A minibinder against a Portuninae decarboxylase

The target is 2-oxo-4-hydroxy-4-carboxy-5-ureidoimidazoline decarboxylase from Portuninae, or possibly one domain of it.

Target sequence: MSHVNSLSDEDFITTFGNLVENCPLVAASVVSCRPFNSLMHLHAEICSFIDELPLKGREGILRGFSMLGLPSLQQTEESRRESKVAGVPELVKSHGTEFNNLNKSYSLKFGFPFVICTWLNKEEDILHGLRSRLHNSPEEELHTGIEEVKKIALLRLKNLVSDDMDSKM

The starting binder has 72 residues: MEEEDEDDDDEDEEFEARELKLEFRVEFMKILLKYIYEFLKYLKKNGLKISRKERREFFKEVLLFFFELFDQ

Modelled complex:
Amino acid sequence: MSHVNSLSDEDFITTFGNLVENCPLVAASVVSCRPFNSLMHLHAEICSFIDELPLKGREGILRGFSMLGLPSLQQTEESRRESKVAGVPELVKSHGTEFNNLNKSYSLKFGFPFVICTWLNKEEDILHGLRSRLHNSPEEELHTGIEEVKKIALLRLKNLVSDDMDSKM
Amino acid sequence: MEEEDEDDDDEDEEFEARELKLEFRVEFMKILLKYIYEFLKYLKKNGLKISRKERREFFKEVLLFFFELFDQ
């Protein structure tokens, strides 16, 4: 953590700006909370900022995500890598019509894209989650989607710290 | 029943419009953040201190205003 705590404000935001997908203002909001005691402390401050947002703010965070498995000119490297590891290209190849139809139905119903942390989920878990979560109420799905945003942020944070430790070798 | 595919073309146009809005939103947020940091740097240079709590509230209000402007 001492390296993270010693970064300039600009370098901190460059490093952590995509922990919450396409929303570097969240990283900017927590830079002044340094020094962080641990990786989990940094993550907790990000989660706290998100939870303090009103309904419109939390929906806006979810709207920063692209639809899973669809081509995007703005796809971030983190999103691309996570999708590849989880088998999303294979899911699109094998179940693409159903997957795309469910994604469109989800976005139409809720007004934001389906968000799932792909680190711990395989392609069958992703498709199952999309089928089942489509039936949730809007309030339940806002909560569920935000919890997935928090999991993605933690995954990305752990990867950034692990890479830093590797470079120190 | 098979000739009802015209609705699918309208949905594809809506999807493409949504992705363009997301692209514009992301680029504008990056630009806004750059200017916010230049302004914060200016304040610090001139001896105006902003507390951690005030900074956090500022970013919440900026984010809410930004989302209200671009999510409609």

The site is mostly helical. Target residues P24, L25, A28, F49 and L53 form a nonpolar surface flanked by the acidic D9, E10, E45 and E52, and the site continues past G57, G60 and G64 to a loop bearing S66, S72 and Q74. The binder meets it with two helices. Every structure and effect on binding described here is computed, not measured. Each variant is built on the current lead, initially the starting binder, and compared with it.

The first variant combines K60R and D71E. Binder K60 lies against target F49 and L53 and pairs with E52, while binder D71 pairs with target R63. What these mutations do is leave predicted binding as it was. Both salt bridges survive, probably because each side chain keeps its charge.

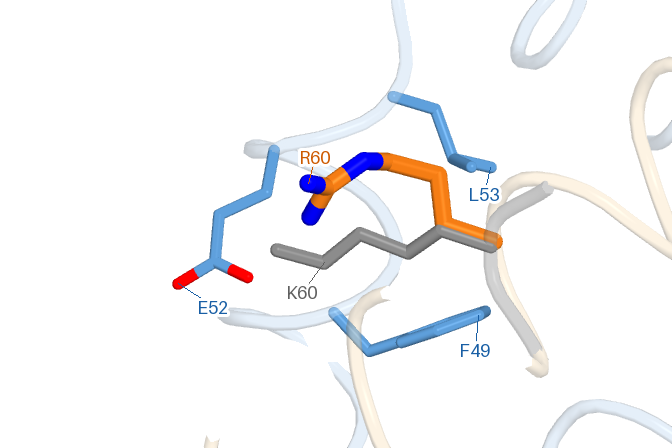
K60R beside target F49, E52 and L53, with the old side chain gray, the new one orange and target residues blue. Here and below, any dashes link polar atoms that lie close in one sampled model; the text goes by what most predictions agree on, which may be fewer bonds.

Next come L22A, R52P and R56K. The leucine touches target G64, the first arginine hydrogen-bonds to the backbone of target S32 and R34, and the second engages target E45, S48, F49 and E52. Introducing all three is expected to leave binding intact. Alanine meets target Q74, proline grazes S32, and lysine keeps only the E45 salt bridge, suggesting that the arginines' wider network is dispensable.

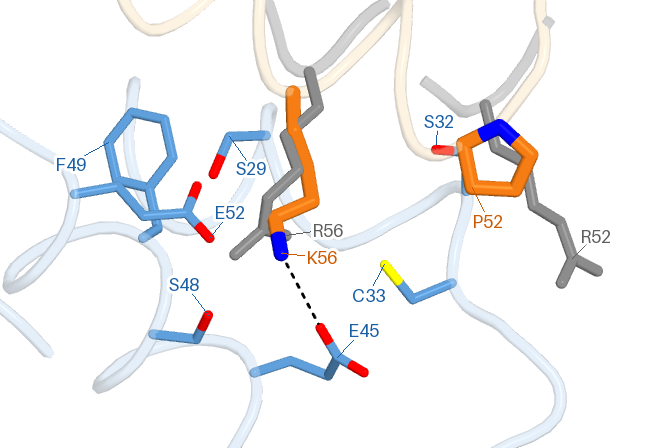
R56K and R52P with target S32, C33, E45, S48, F49 and E52.

E11F replaces a glutamate that scarcely reaches target K104. The computed verdict is a gain, and this variant becomes the current lead. Phenylalanine rests against target M67 and K104, whose long side chains plausibly offer a ring useful nonpolar surface.

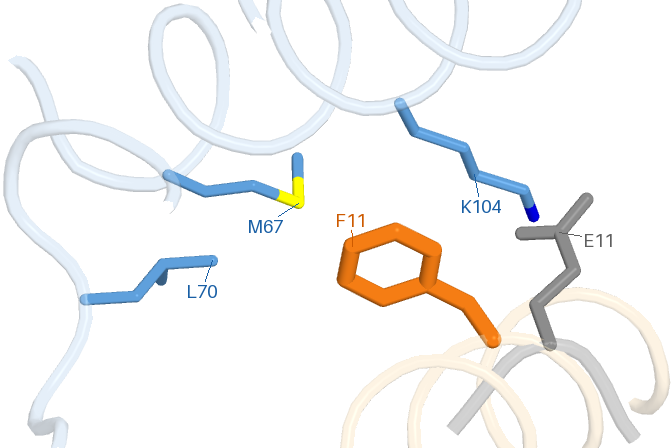
E11F with target M67, L70 and K104.

E23Q and Y37I alter a glutamate touching target Q74 and a tyrosine lying on target D9, E10 and I13. In predicted binding, the variant is superior to the current lead and replaces it. Glutamine retains target Q74, and isoleucine retains E10 and I13. With little new contact, the cause is unclear, and neither mutation can be credited alone.

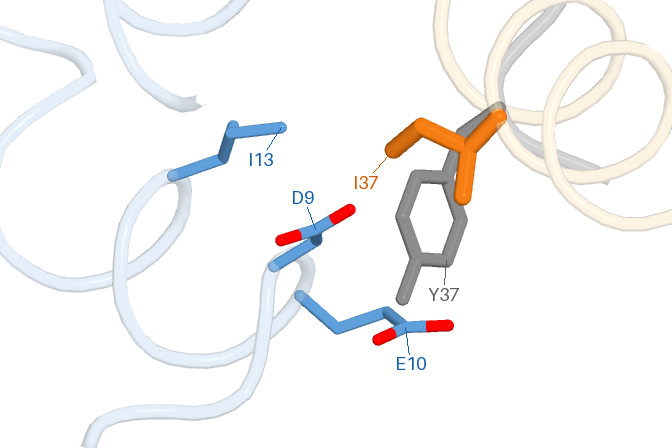
Y37I with target D9, E10 and I13.

R18K and R52H replace two arginines, the first bonded to the backbone of target F65 and touching P113, the second resting on target C33. Their effect is to leave modelled binding about the same. Lysine only brushes target S107, while histidine hydrogen-bonds to target S32, so gains and losses may cancel.

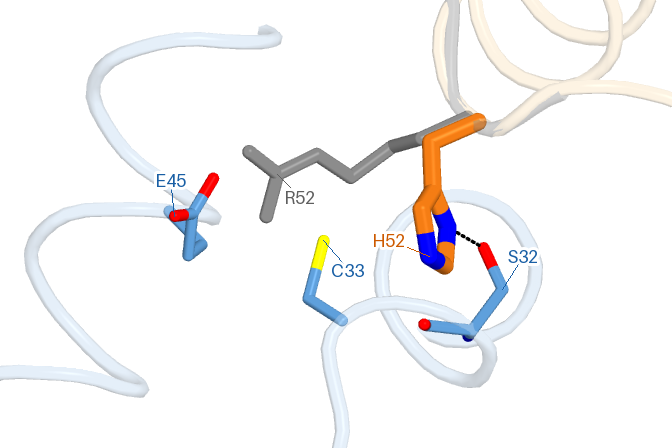
R52H with target S32, C33 and E45.

R18Y, E19L and R25T replace side chains that hydrogen-bond, respectively, to the target's F65 backbone, S72 and G60 backbone. Introducing them is predicted to lower binding sharply, and the variant is discarded. Tyrosine finds the backbone of target R63, but leucine only skims S72 and Q74, and threonine has no steady contact. The lost hydrogen bonds are a likely cause, though their shares cannot be separated here.

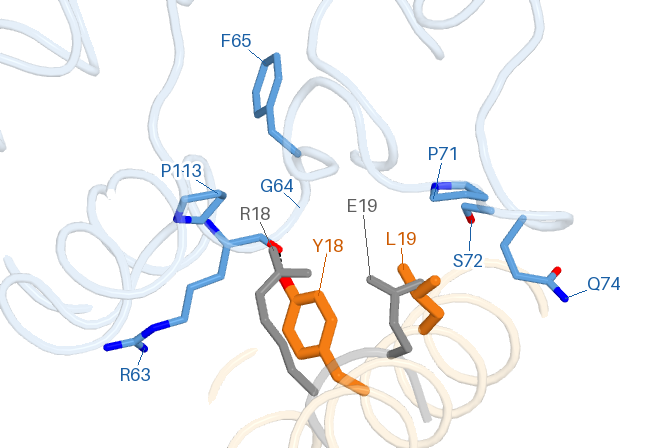
R18Y and E19L with target R63, F65, S72, Q74 and P113.

Q23N and F59L shorten a glutamine touching target Q74 and a phenylalanine spanning target L25, A28, S29 and F49. The predicted verdict is neutral. Asparagine hydrogen-bonds to target Q74, and leucine keeps A28 and S29. Binder I36 now reaches target L25, perhaps compensating for the missing ring.

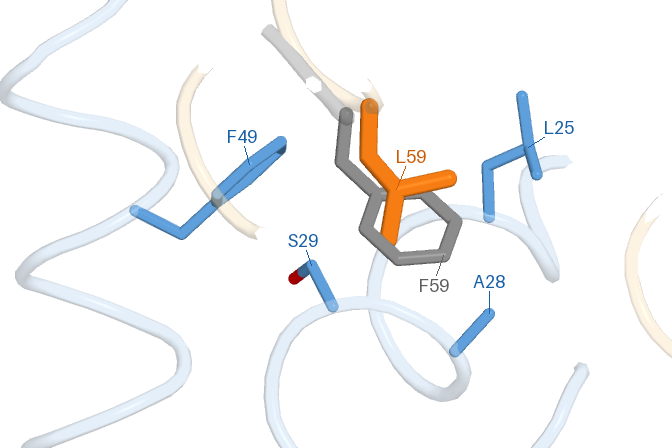
F59L with target L25, A28, S29 and F49.

Another variant joins F15M, R55W and F59V. Binder F15 lies on target M67 and L70, binder R55 on target S32, and binder F59 on the patch just described. In modelled binding it surpasses the current lead, and all three mutations are carried forward. Methionine contacts target M67 and K104, tryptophan touches target S29 and hydrogen-bonds to the A28 backbone, and valine sits on target L25 and S29. The small valine may make room for the indole one helical turn away, but no mutation is tested alone.

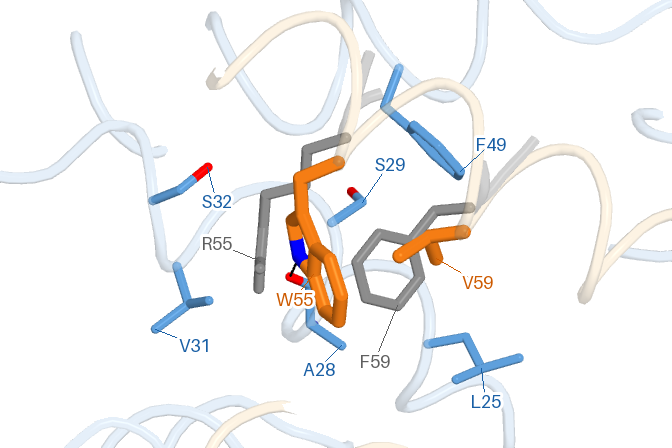
F59V and R55W with target L25, A28, S29, S32 and F49.

E6L, L22Y and Q23E change a loop glutamate with no steady target contact, a leucine on target G64 and S66, and a glutamine on target Q74. What they do is leave predicted binding essentially unchanged. The new leucine stays unengaged and the new glutamate keeps target Q74. Tyrosine spreads over the target loop and hydrogen-bonds to target N22 and the G64 backbone. The contacts do not explain why this brings no gain.

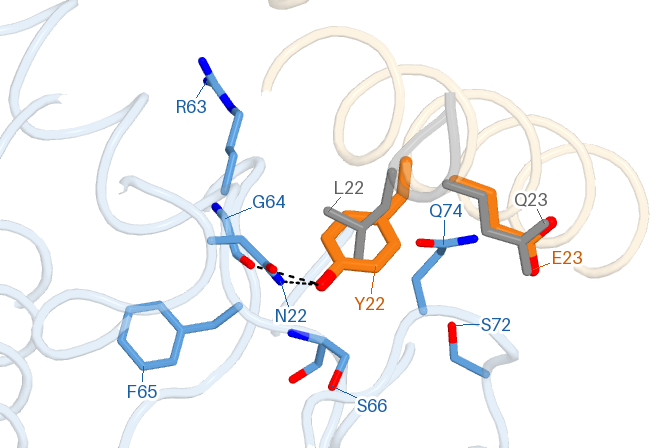
L22Y and Q23E with target N22, G64, F65, S66 and Q74.

R52P, now alone, replaces an arginine that touches target S32 and C33 and bonds to the S32 backbone. Introducing it is expected to preserve binding. Proline touches target S32 but cannot donate a hydrogen bond, so that bond appears to be worth little.

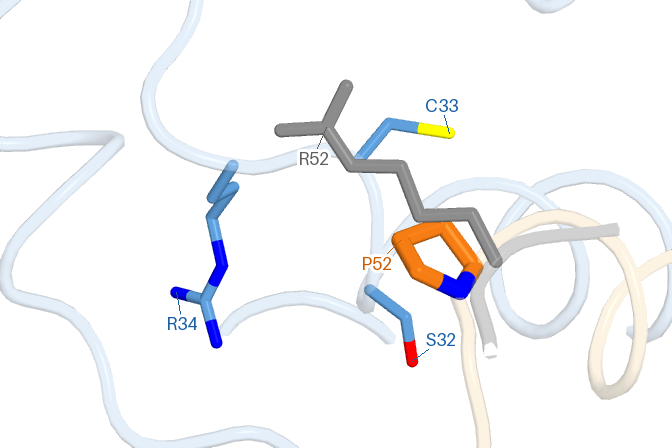
R52P with target S32, C33 and R34.

D12E and L22H next accompany R52P. Besides that arginine, they replace an aspartate paired with target K104 and the leucine on target G64 and S66. The computed verdict is neutral. Glutamate loses the salt bridge, proline rests on target S32, and histidine keeps G64 while hydrogen-bonding to S66. Small polar gains and losses probably balance.

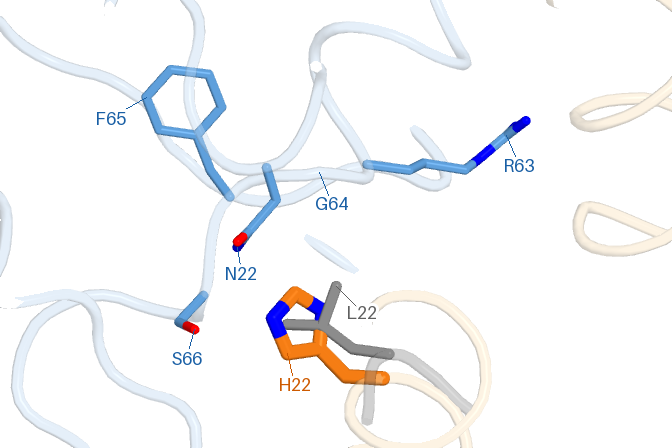
L22H with target G64, F65 and S66.

E19F and E68D replace one glutamate hydrogen-bonded to target S72 and another with no lasting target contact. In predicted binding, the variant is on par with the current lead. Phenylalanine leans on target Q74, and aspartate just reaches target K56. Packing by the ring may substitute for the lost bond.

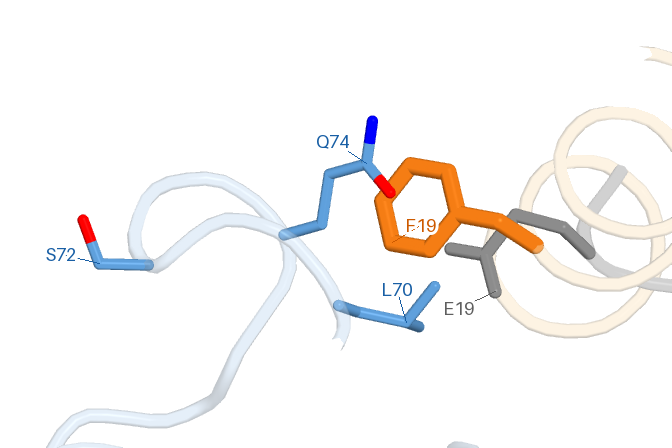
E19F with target L70, S72 and Q74.

R25Y, L64M and F67Y change the arginine bonded to the target's G60 backbone, a leucine on target P54, and a phenylalanine over target G57, G60 and I61. Together they leave computed binding much as it was. Binder Y25 preserves the G60 bond and adds packing on target N22, R63 and G64. Methionine extends to target K56 and G57, and binder Y67 adds a bond to the target's I61 backbone. Each seems to inherit its predecessor's role, with the extra contacts adding little.

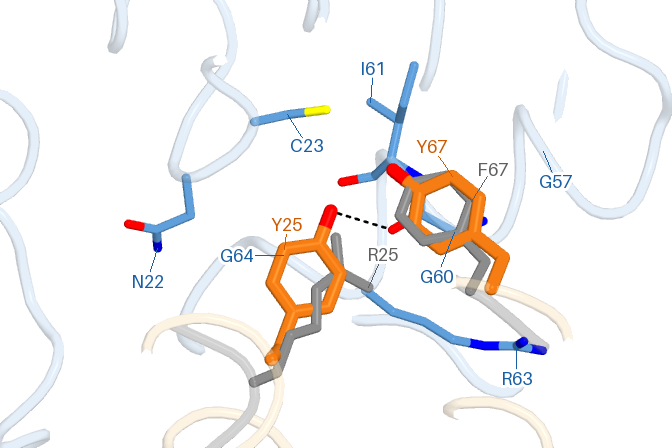
F67Y and R25Y with target N22, G57, G60, I61, R63 and G64.

L22E and R25L replace the leucine on target G64 and S66 and the arginine bonded to target G60. Introducing them is predicted to lower binding, so the current lead stands. Glutamate only grazes target S72 and Q74, and the new leucine holds no steady contact. The likely cost is the G60 hydrogen bond, which a hydrocarbon side chain cannot make, although L22E may contribute.

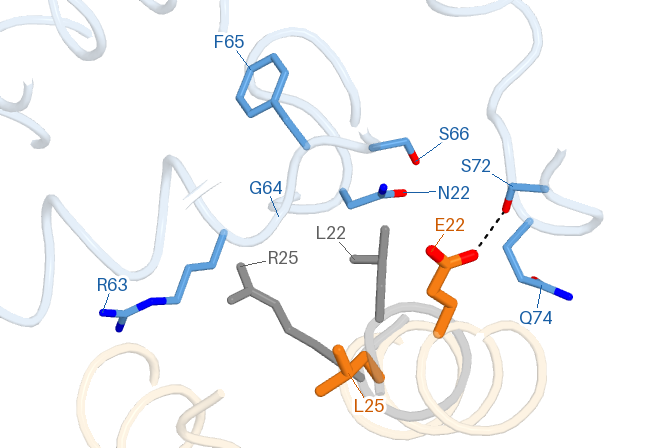
L22E and R25L with target G64, S66, S72 and Q74.

E19N, L22D and V26L alter the glutamate bonded to target S72, the leucine on target G64 and S66, and a valine on target N22. In modelled binding, the variant matches the current lead. Asparagine meets target L73, aspartate takes over the S72 bond, and the new leucine touches target N22 and Q74. The loop apparently accepts alternative partners, including an acid at binder position 22.

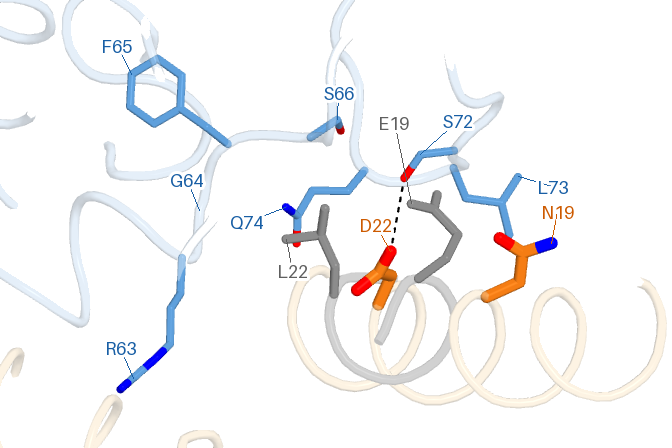
L22D and E19N with target G64, S66, S72, L73 and Q74.

The best design carries E11F, F15M, E23Q, Y37I, R55W and F59V. Its interface is modelled with confidence, and its predicted binding is far better than the starting binder's.

Final sequence: MEEEDEDDDDFDEEMEARELKLQFRVEFMKILLKYIIEFLKYLKKNGLKISRKEWREFVKEVLLFFFELFDQ

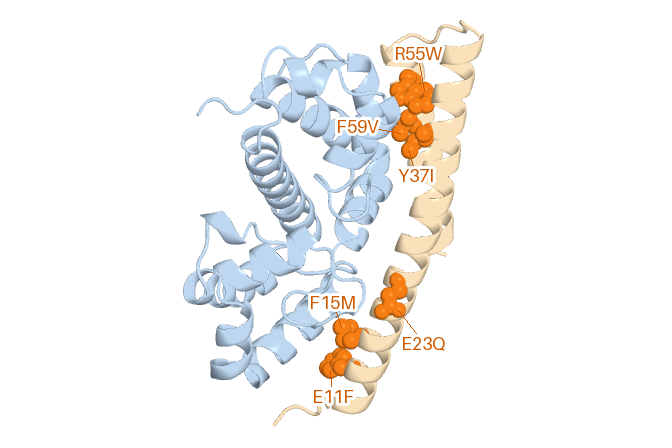
The final complex, with the target pale blue, the binder pale orange and side chains that differ from the start as orange spheres.

The predictions favor a nonpolar binder face, with M29, L32, L33, I36, V59 and L63 covering the target around P24, L25 and F49, though of these only position 59 is varied. They favor phenylalanine at binder position 11, near target K104. They also favor two binder combinations: I37, beside target I13, together with Q23, and W55, bonded to the target's A28 backbone, together with a compact V59 and M15. Either phenylalanine or tyrosine at binder position 67 suits the target's glycine-rich helix, while basic residues at binder positions 41, 44 and 56 complement the site's acidic edges.

Binder position 25 appears to need a long hydrogen-bond donor, arginine or tyrosine, that reaches the backbone of target G60. Threonine and leucine there are best avoided, as both accompany predicted losses, albeit alongside other mutations. Binder positions 22 and 52 accept varied side chains, and added contacts at either bring no predicted gain in the combinations tried.